# Mutating a minibinder against a Chloroflexota thioesterase domain

The target is a thioesterase domain-containing protein from a Chloroflexota bacterium.

Target sequence: MEQDEKKYLEDTVKDAIVPYWALLGITPDLNTIEKGKVTLLLPMKEELGTRFTDVMHGGAISSLIDAAAATCTSTLKPQDEEWAGWVTTDLNVSYLNAATKDVSAVATSIRAGKTVVYVQVDVFDSDKRFIASGRVTYLILRPR

Starting binder sequence: SPASSFIFSPEEFLSIFENMGQAIQNLYDLIEENESYEEFGFTKEILLDAYDEAKEEVQDDFREDYGEEALEEKKAEFDAIYDKVRQ

Co-folded model of the target and the binder:
Amino acid sequence: MEQDEKKYLEDTVKDAIVPYWALLGITPDLNTIEKGKVTLLLPMKEELGTRFTDVMHGGAISSLIDAAAATCTSTLKPQDEEWAGWVTTDLNVSYLNAATKDVSAVATSIRAGKTVVYVQVDVFDSDKRFIASGRVTYLILRPR
Amino acid sequence: SPASSFIFSPEEFLSIFENMGQAIQNLYDLIEENESYEEFGFTKEILLDAYDEAKEEVQDDFREDYGEEALEEKKAEFDAIYDKVRQ
């Protein structure tokens, strides 16, 4: 990946960060950024727990999936285009295993048209256990 | 490992397109109630243009996965969903 393109993607991902992600502790892994692919990180902490405080709440996992998919979609914007926004229209989560450790989400655009984007997100813990899977759909809004 | 052919079932494609229509309608209604939302770059025209494009793209994705004959069998359902938003 060219240095100028790499910097553009990094800046795009940093600009996509929202206060809600900071509240949870969600951060992008800047070394993983590619067009249409990104990894986000969520360290385990007690505040993310269920009644079993060492088990991560499904809502935190779903939030990580949503953040990873939105970030992945943002990397698809060409530098010479403007987007008015992108709207999540579907978020489907399958919870496969309990998460008791730090997790990471790998988001990949599996099909990206001009306006409709489909993203798959796979969530793993630090032992590479498959925690959850998400399928997320976006509608791209462009200025006239 | 080659789940590579899967994106969505025929019914999921219709549901996705319907949910896109609902999202568009919700945003359209917000703008109708408070025009200040247009200051964020969302206009009714932008929303409707996006939905028109989405119809074509979702149908193209459907055709790629299931073929022209299968798409033709579902065309009336896609059109009915589209018409609810574009009224």

All structures and effects on binding described here are computed predictions, not measurements.

## The opening loop and the contact helices

The first candidate changes binder isoleucine 7 to valine, phenylalanine 8 to tryptophan and alanine 54 to isoleucine. Its predicted bond with the target is weaker than the starting design's. Trp8 reaches the target's Arg135, and Ile54 in helix 3 gains contacts. However, the shorter Val7 loses the target's Ile110 and Tyr118 and a backbone hydrogen bond to Arg135, which may outweigh those additions.

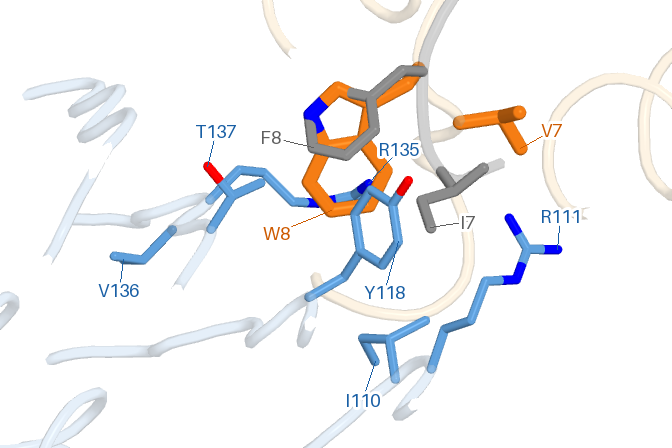
Phenylalanine 8 to tryptophan and isoleucine 7 to valine near Ile110, Tyr118 and Arg135, with old side chains gray, new ones orange and target residues blue. In every panel, a dashed line is a polar contact in that particular model; some don't hold up in repeat predictions, and the text doesn't count them.

Next come alanine 23 to leucine, glutamate 45 to arginine and alanine 50 to glutamate: predicted binding goes down. Glu50 gains a hydrogen bond to the backbone of the target's Arg142, but Arg45 puts a positive charge beside the target's Arg144. Repulsion is a plausible cause.

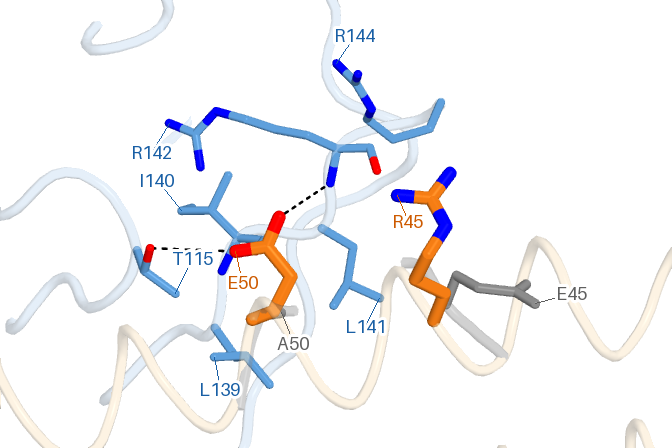
Alanine 50 to glutamate and glutamate 45 to arginine near target Leu141, Arg142 and Arg144.

Following methionine 20 to glutamate and leucine 27 to isoleucine, both in helix 1, the modelled complex is far less stable. Glu20 still lies against the target's Thr89 and Val116, where a charge is probably costly to bury. Ile27 only grazes the target's Val87, on which leucine rested.

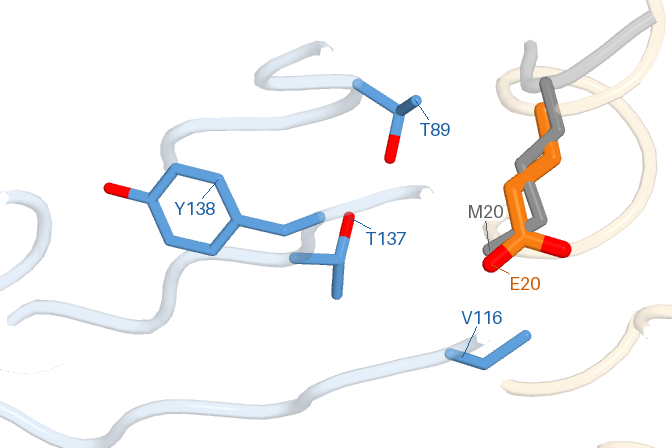
Methionine 20 to glutamate beside target Thr89 and Val116.

After phenylalanine 8 to tyrosine and leucine 30 to alanine, predicted affinity is higher, and this becomes the working design. Tyr8 keeps an aromatic ring against the target's Tyr118 and adds Arg135, while binder Phe13 also settles on Tyr118. Position 30 makes no lasting contact, so tyrosine is the likelier contributor, though it is not tested alone.

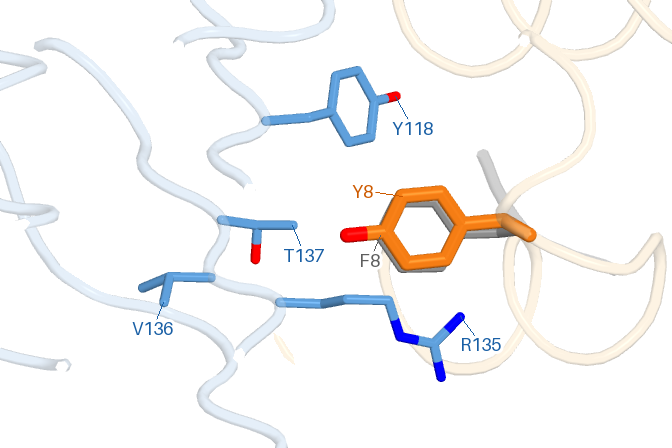
Phenylalanine 8 to tyrosine near target Tyr118 and Arg135.

## Helix 3 and its surroundings

Compared with the working design, the candidate carrying glutamate 45 to glutamine, alanine 50 to valine and glutamate 57 to serine shows a large predicted loss of affinity. Glu57 accepted hydrogen bonds from the target backbone at Lys114, Thr115 and Val116. Serine makes none of them, probably the main cost, although Gln45 also gives up a salt bridge to the target's Arg144.

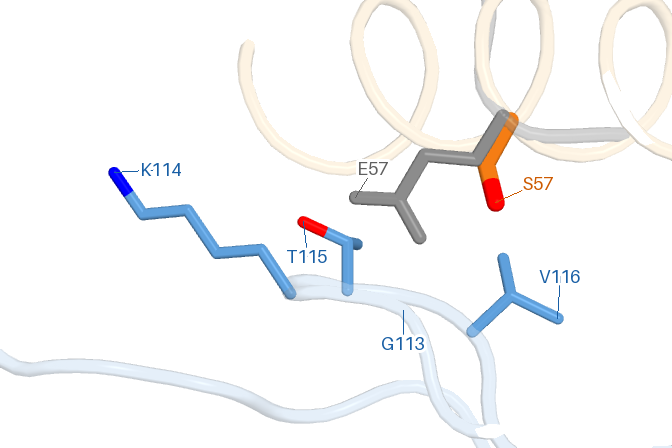
Glutamate 57 to serine beside target Gly113 through Val116.

With tyrosine 28 to leucine, phenylalanine 40 to lysine and isoleucine 46 to valine, the predicted bond is stronger, and all three join the working design. Val46 retains the target's Leu141, Arg142 and Pro143 but leaves Arg144. Lys40 in helix 2 merely brushes the target's Ala84, and position 28 stays off the interface. These contacts do not explain the gain.

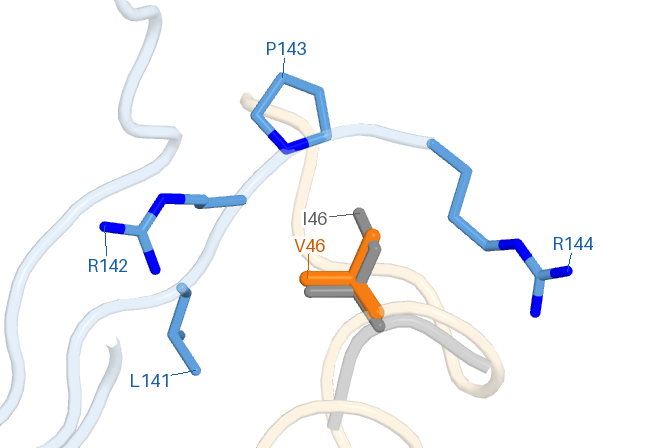
Isoleucine 46 to valine beside target Leu141 through Arg144.

Tyrosine 66 to histidine and glutamate 77 to glutamine leave predicted binding about flat. Neither position holds a steady target contact before or after, and the working design stays as it is.

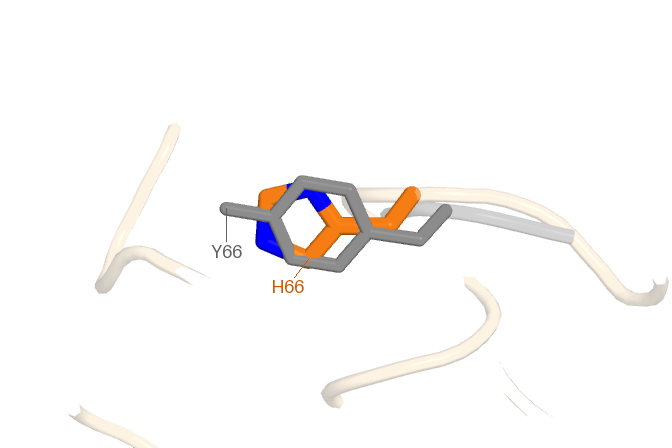
Tyrosine 66 to histidine, with no target residue close enough to draw.

Following leucine 47 to isoleucine and valine 58 to phenylalanine, the modelled complex is less stable. Ile47 largely withdraws from the target's Leu141. Phe58 extends from the target's Val116 to Tyr118, but binder Phe13 and Asp61 stop packing there, suggesting that the ring crowds its neighbors.

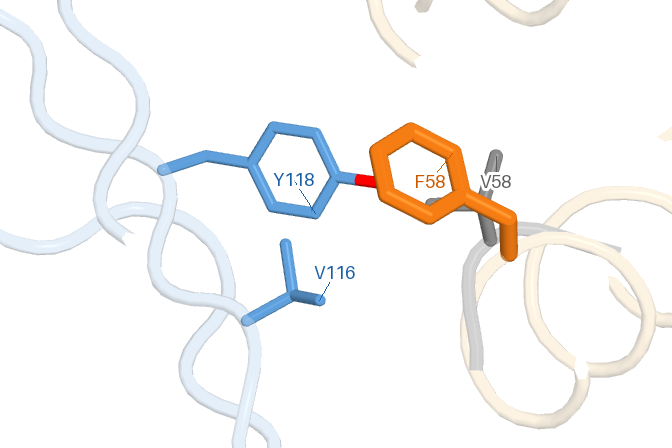
Valine 58 to phenylalanine near target Val116 and Tyr118.

After glutamate 45 to histidine, aspartate 49 to glutamate and aspartate 65 to valine, predicted affinity is about the same, and the candidate is set aside. Positions 45 and 49 lose salt bridges to the target's Arg144, and position 65 loses one to Arg111. Binder Glu64 takes up Arg111 instead. Such pairs may be worth little where water competes for the charges.

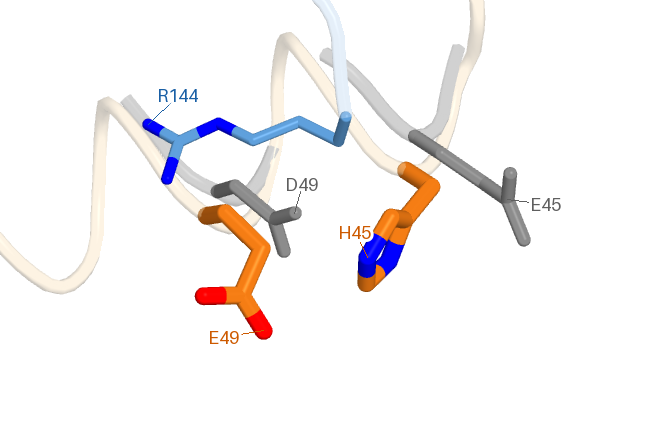
Glutamate 45 to histidine and aspartate 49 to glutamate near target Arg144.

Against the working design, the candidate with valine 58 to phenylalanine and phenylalanine 62 to leucine shows a predicted loss of affinity. Position 62 stays clear of the target. Phe58 adds the target's Tyr118 and Thr137, while binder Met20 leaves Thr89 and Val116, again suggesting crowding.

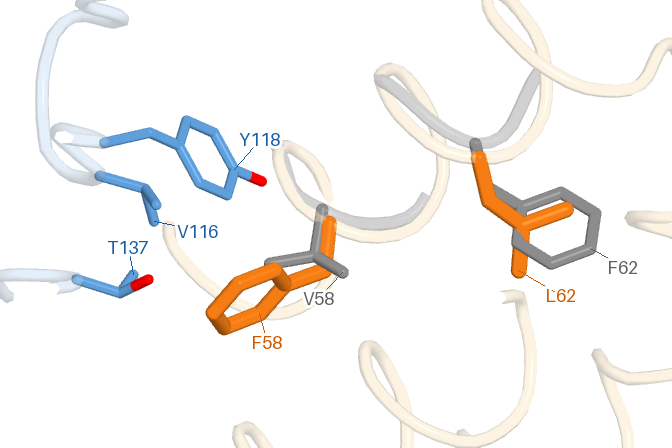
Valine 58 to phenylalanine and phenylalanine 62 to leucine, with target Val116, Tyr118 and Thr137.

## Helices 1 and 3 across the target's strands

In the variant with glutamate 12 to leucine, isoleucine 24 to glutamate and glutamate 64 to alanine, the predicted bond is weaker. Leu12 cannot keep the salt bridge to the target's Arg135, and charged Glu24 abandons the hydrophobic contact with the target's Leu139. Either could matter, whereas Glu64 had little contact to lose.

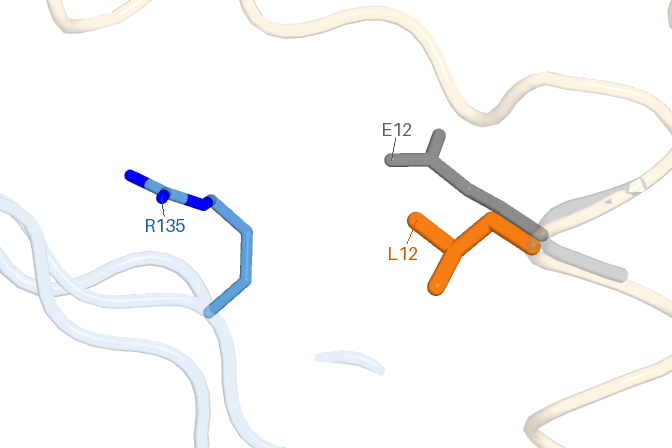
Glutamate 12 to leucine near target Arg135.

Glutamine 25 to leucine and phenylalanine 62 to leucine leave predicted binding roughly level, and neither is kept. Both positions lack steady target contacts. This suggests that Leu62 is tolerated, pointing to Phe58 as the liability when the two were paired.

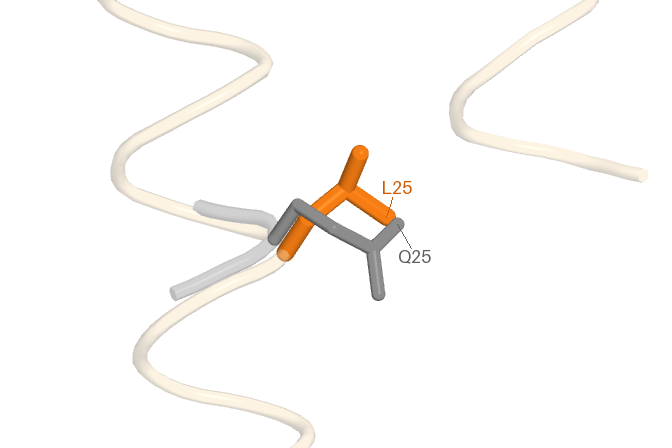
Glutamine 25 to leucine, with no target residue close enough to draw.

Following serine 5 to methionine, leucine 27 to tryptophan and aspartate 61 to lysine, the modelled complex is less stable. Lys61 loses aspartate's hydrogen bond to the target's Tyr118 and brings a positive side chain against Arg111, probably a poor match. Despite its size, Trp27 hardly reaches the target's Val87, and Met5 only skims Gln120.

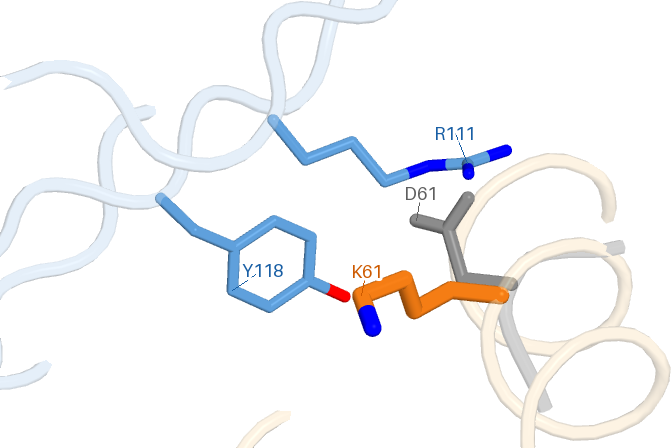
Aspartate 61 to lysine beside target Arg111 and Tyr118.

After valine 58 to phenylalanine and glutamate 72 to glutamine, predicted affinity is lower. Position 72 in helix 4 is off the interface, while Phe58 again reaches the target's Tyr118 and binder Phe13 lets go of it. With different partners giving the same outcome, the ring appears too bulky here.

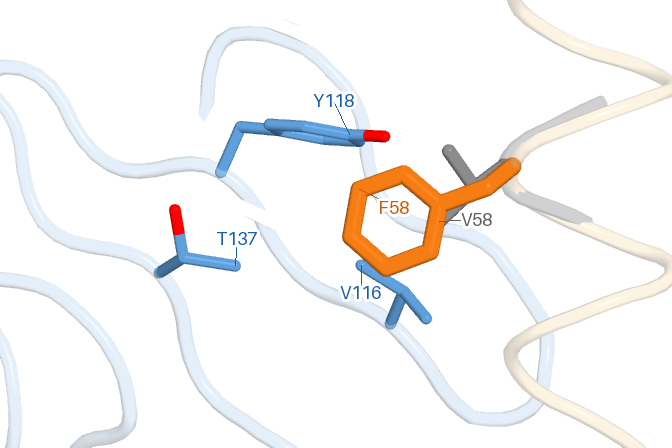
Valine 58 to phenylalanine near target Val116, Tyr118 and Thr137.

## Charged and nonpolar side chains along the helices

Relative to the working design, the candidate carrying alanine 50 to leucine and glutamate 53 to lysine shows a predicted loss of affinity. Lys53 forfeits a salt bridge to the target's Lys114 and a hydrogen bond to Thr115. Leu50 gains packing on the target's Leu139 and Leu141, but binder Val46 and Leu47 lose Leu141, so the added bulk may simply displace them.

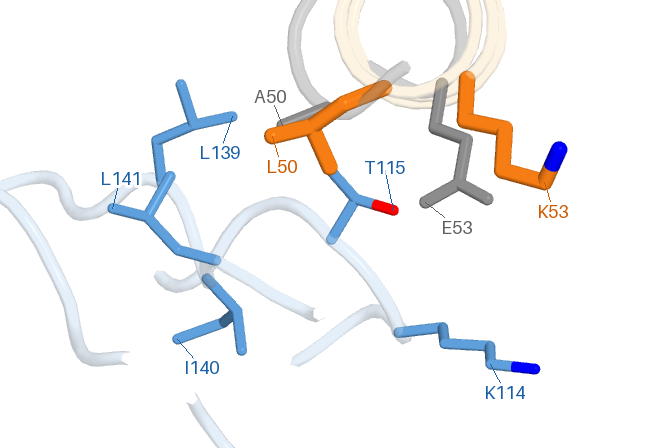
Alanine 50 to leucine and glutamate 53 to lysine near target Lys114, Thr115, Leu139 and Leu141.

With glutamate 12 to arginine, glutamate 53 to leucine and glutamate 64 to aspartate, the predicted bond is weaker. Arg12 swaps a salt bridge with the target's Arg135 for one with Asp90, and position 64 remains marginal. Leu53 rests on the target's Thr115 but makes neither of glutamate's polar bonds, suggesting that packing alone is insufficient here.

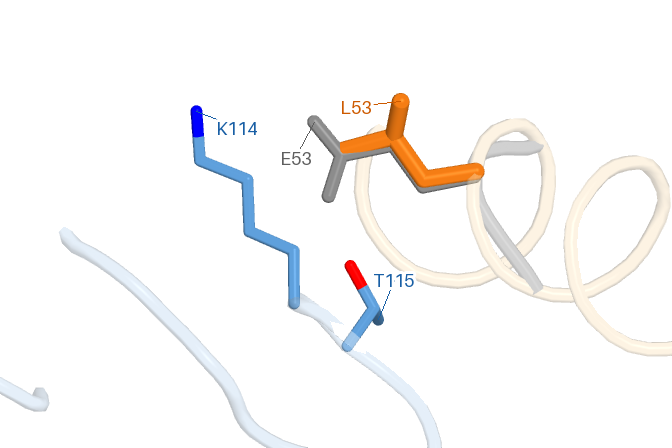
Glutamate 53 to leucine beside target Lys114 and Thr115.

Isoleucine 16 to glutamate and glutamate 53 to lysine send predicted binding down. Ile16 lay against the target's Thr137, whereas Glu16 sits near the target's Asp90, where like charges would repel. Lys53 again loses the polar bonds to the target's Lys114 and Thr115, so both mutations may contribute.

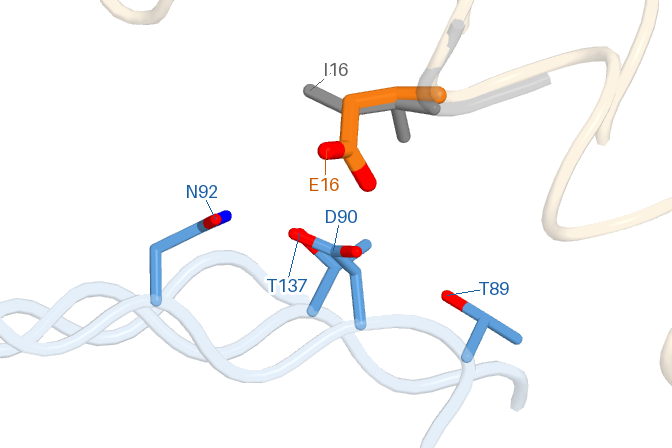
Isoleucine 16 to glutamate near target Asp90 and Thr137.

## What the target wants from a binder

The best design overall carries phenylalanine 8 to tyrosine, tyrosine 28 to leucine, leucine 30 to alanine, phenylalanine 40 to lysine and isoleucine 46 to valine. It is predicted to bind far better than the start, with a confidently modelled interface.

Final binder sequence: SPASSFIYSPEEFLSIFENMGQAIQNLLDAIEENESYEEKGFTKEVLLDAYDEAKEEVQDDFREDYGEEALEEKKAEFDAIYDKVRQ

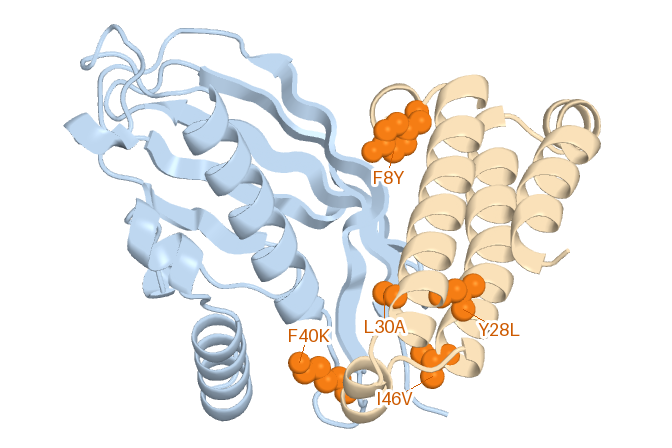
The final complex, with the target pale blue, the binder pale orange and side chains that differ from the start as orange spheres.

Because the mutations come in groups, preferences at single positions are inferences. The predictions favor a hydrophobic face against the target's strands: binder Ile7 on Ile110, aromatic Tyr8 and Phe13 on Tyr118, Ile16 on Thr137, Met20 and Ile24 on Leu139, Leu27 on Val87, and Val46 and Leu47 on Leu141. Small side chains appear to suit binder positions 50 and 58.

They also favor acidic side chains making specific bonds: binder Glu57 to the target backbone from Lys114 to Val116, Glu53 to Lys114 and Thr115, Asp61 to Tyr118, and perhaps Glu12 to Arg135. The salt bridges from binder positions 45, 49 and 65 look more dispensable.

The predictions argue against acids at binder positions 16, 20 and 24, positive charges at 45, 53 and 61, shortening Glu57, and bulk that gains contacts at its neighbors' expense.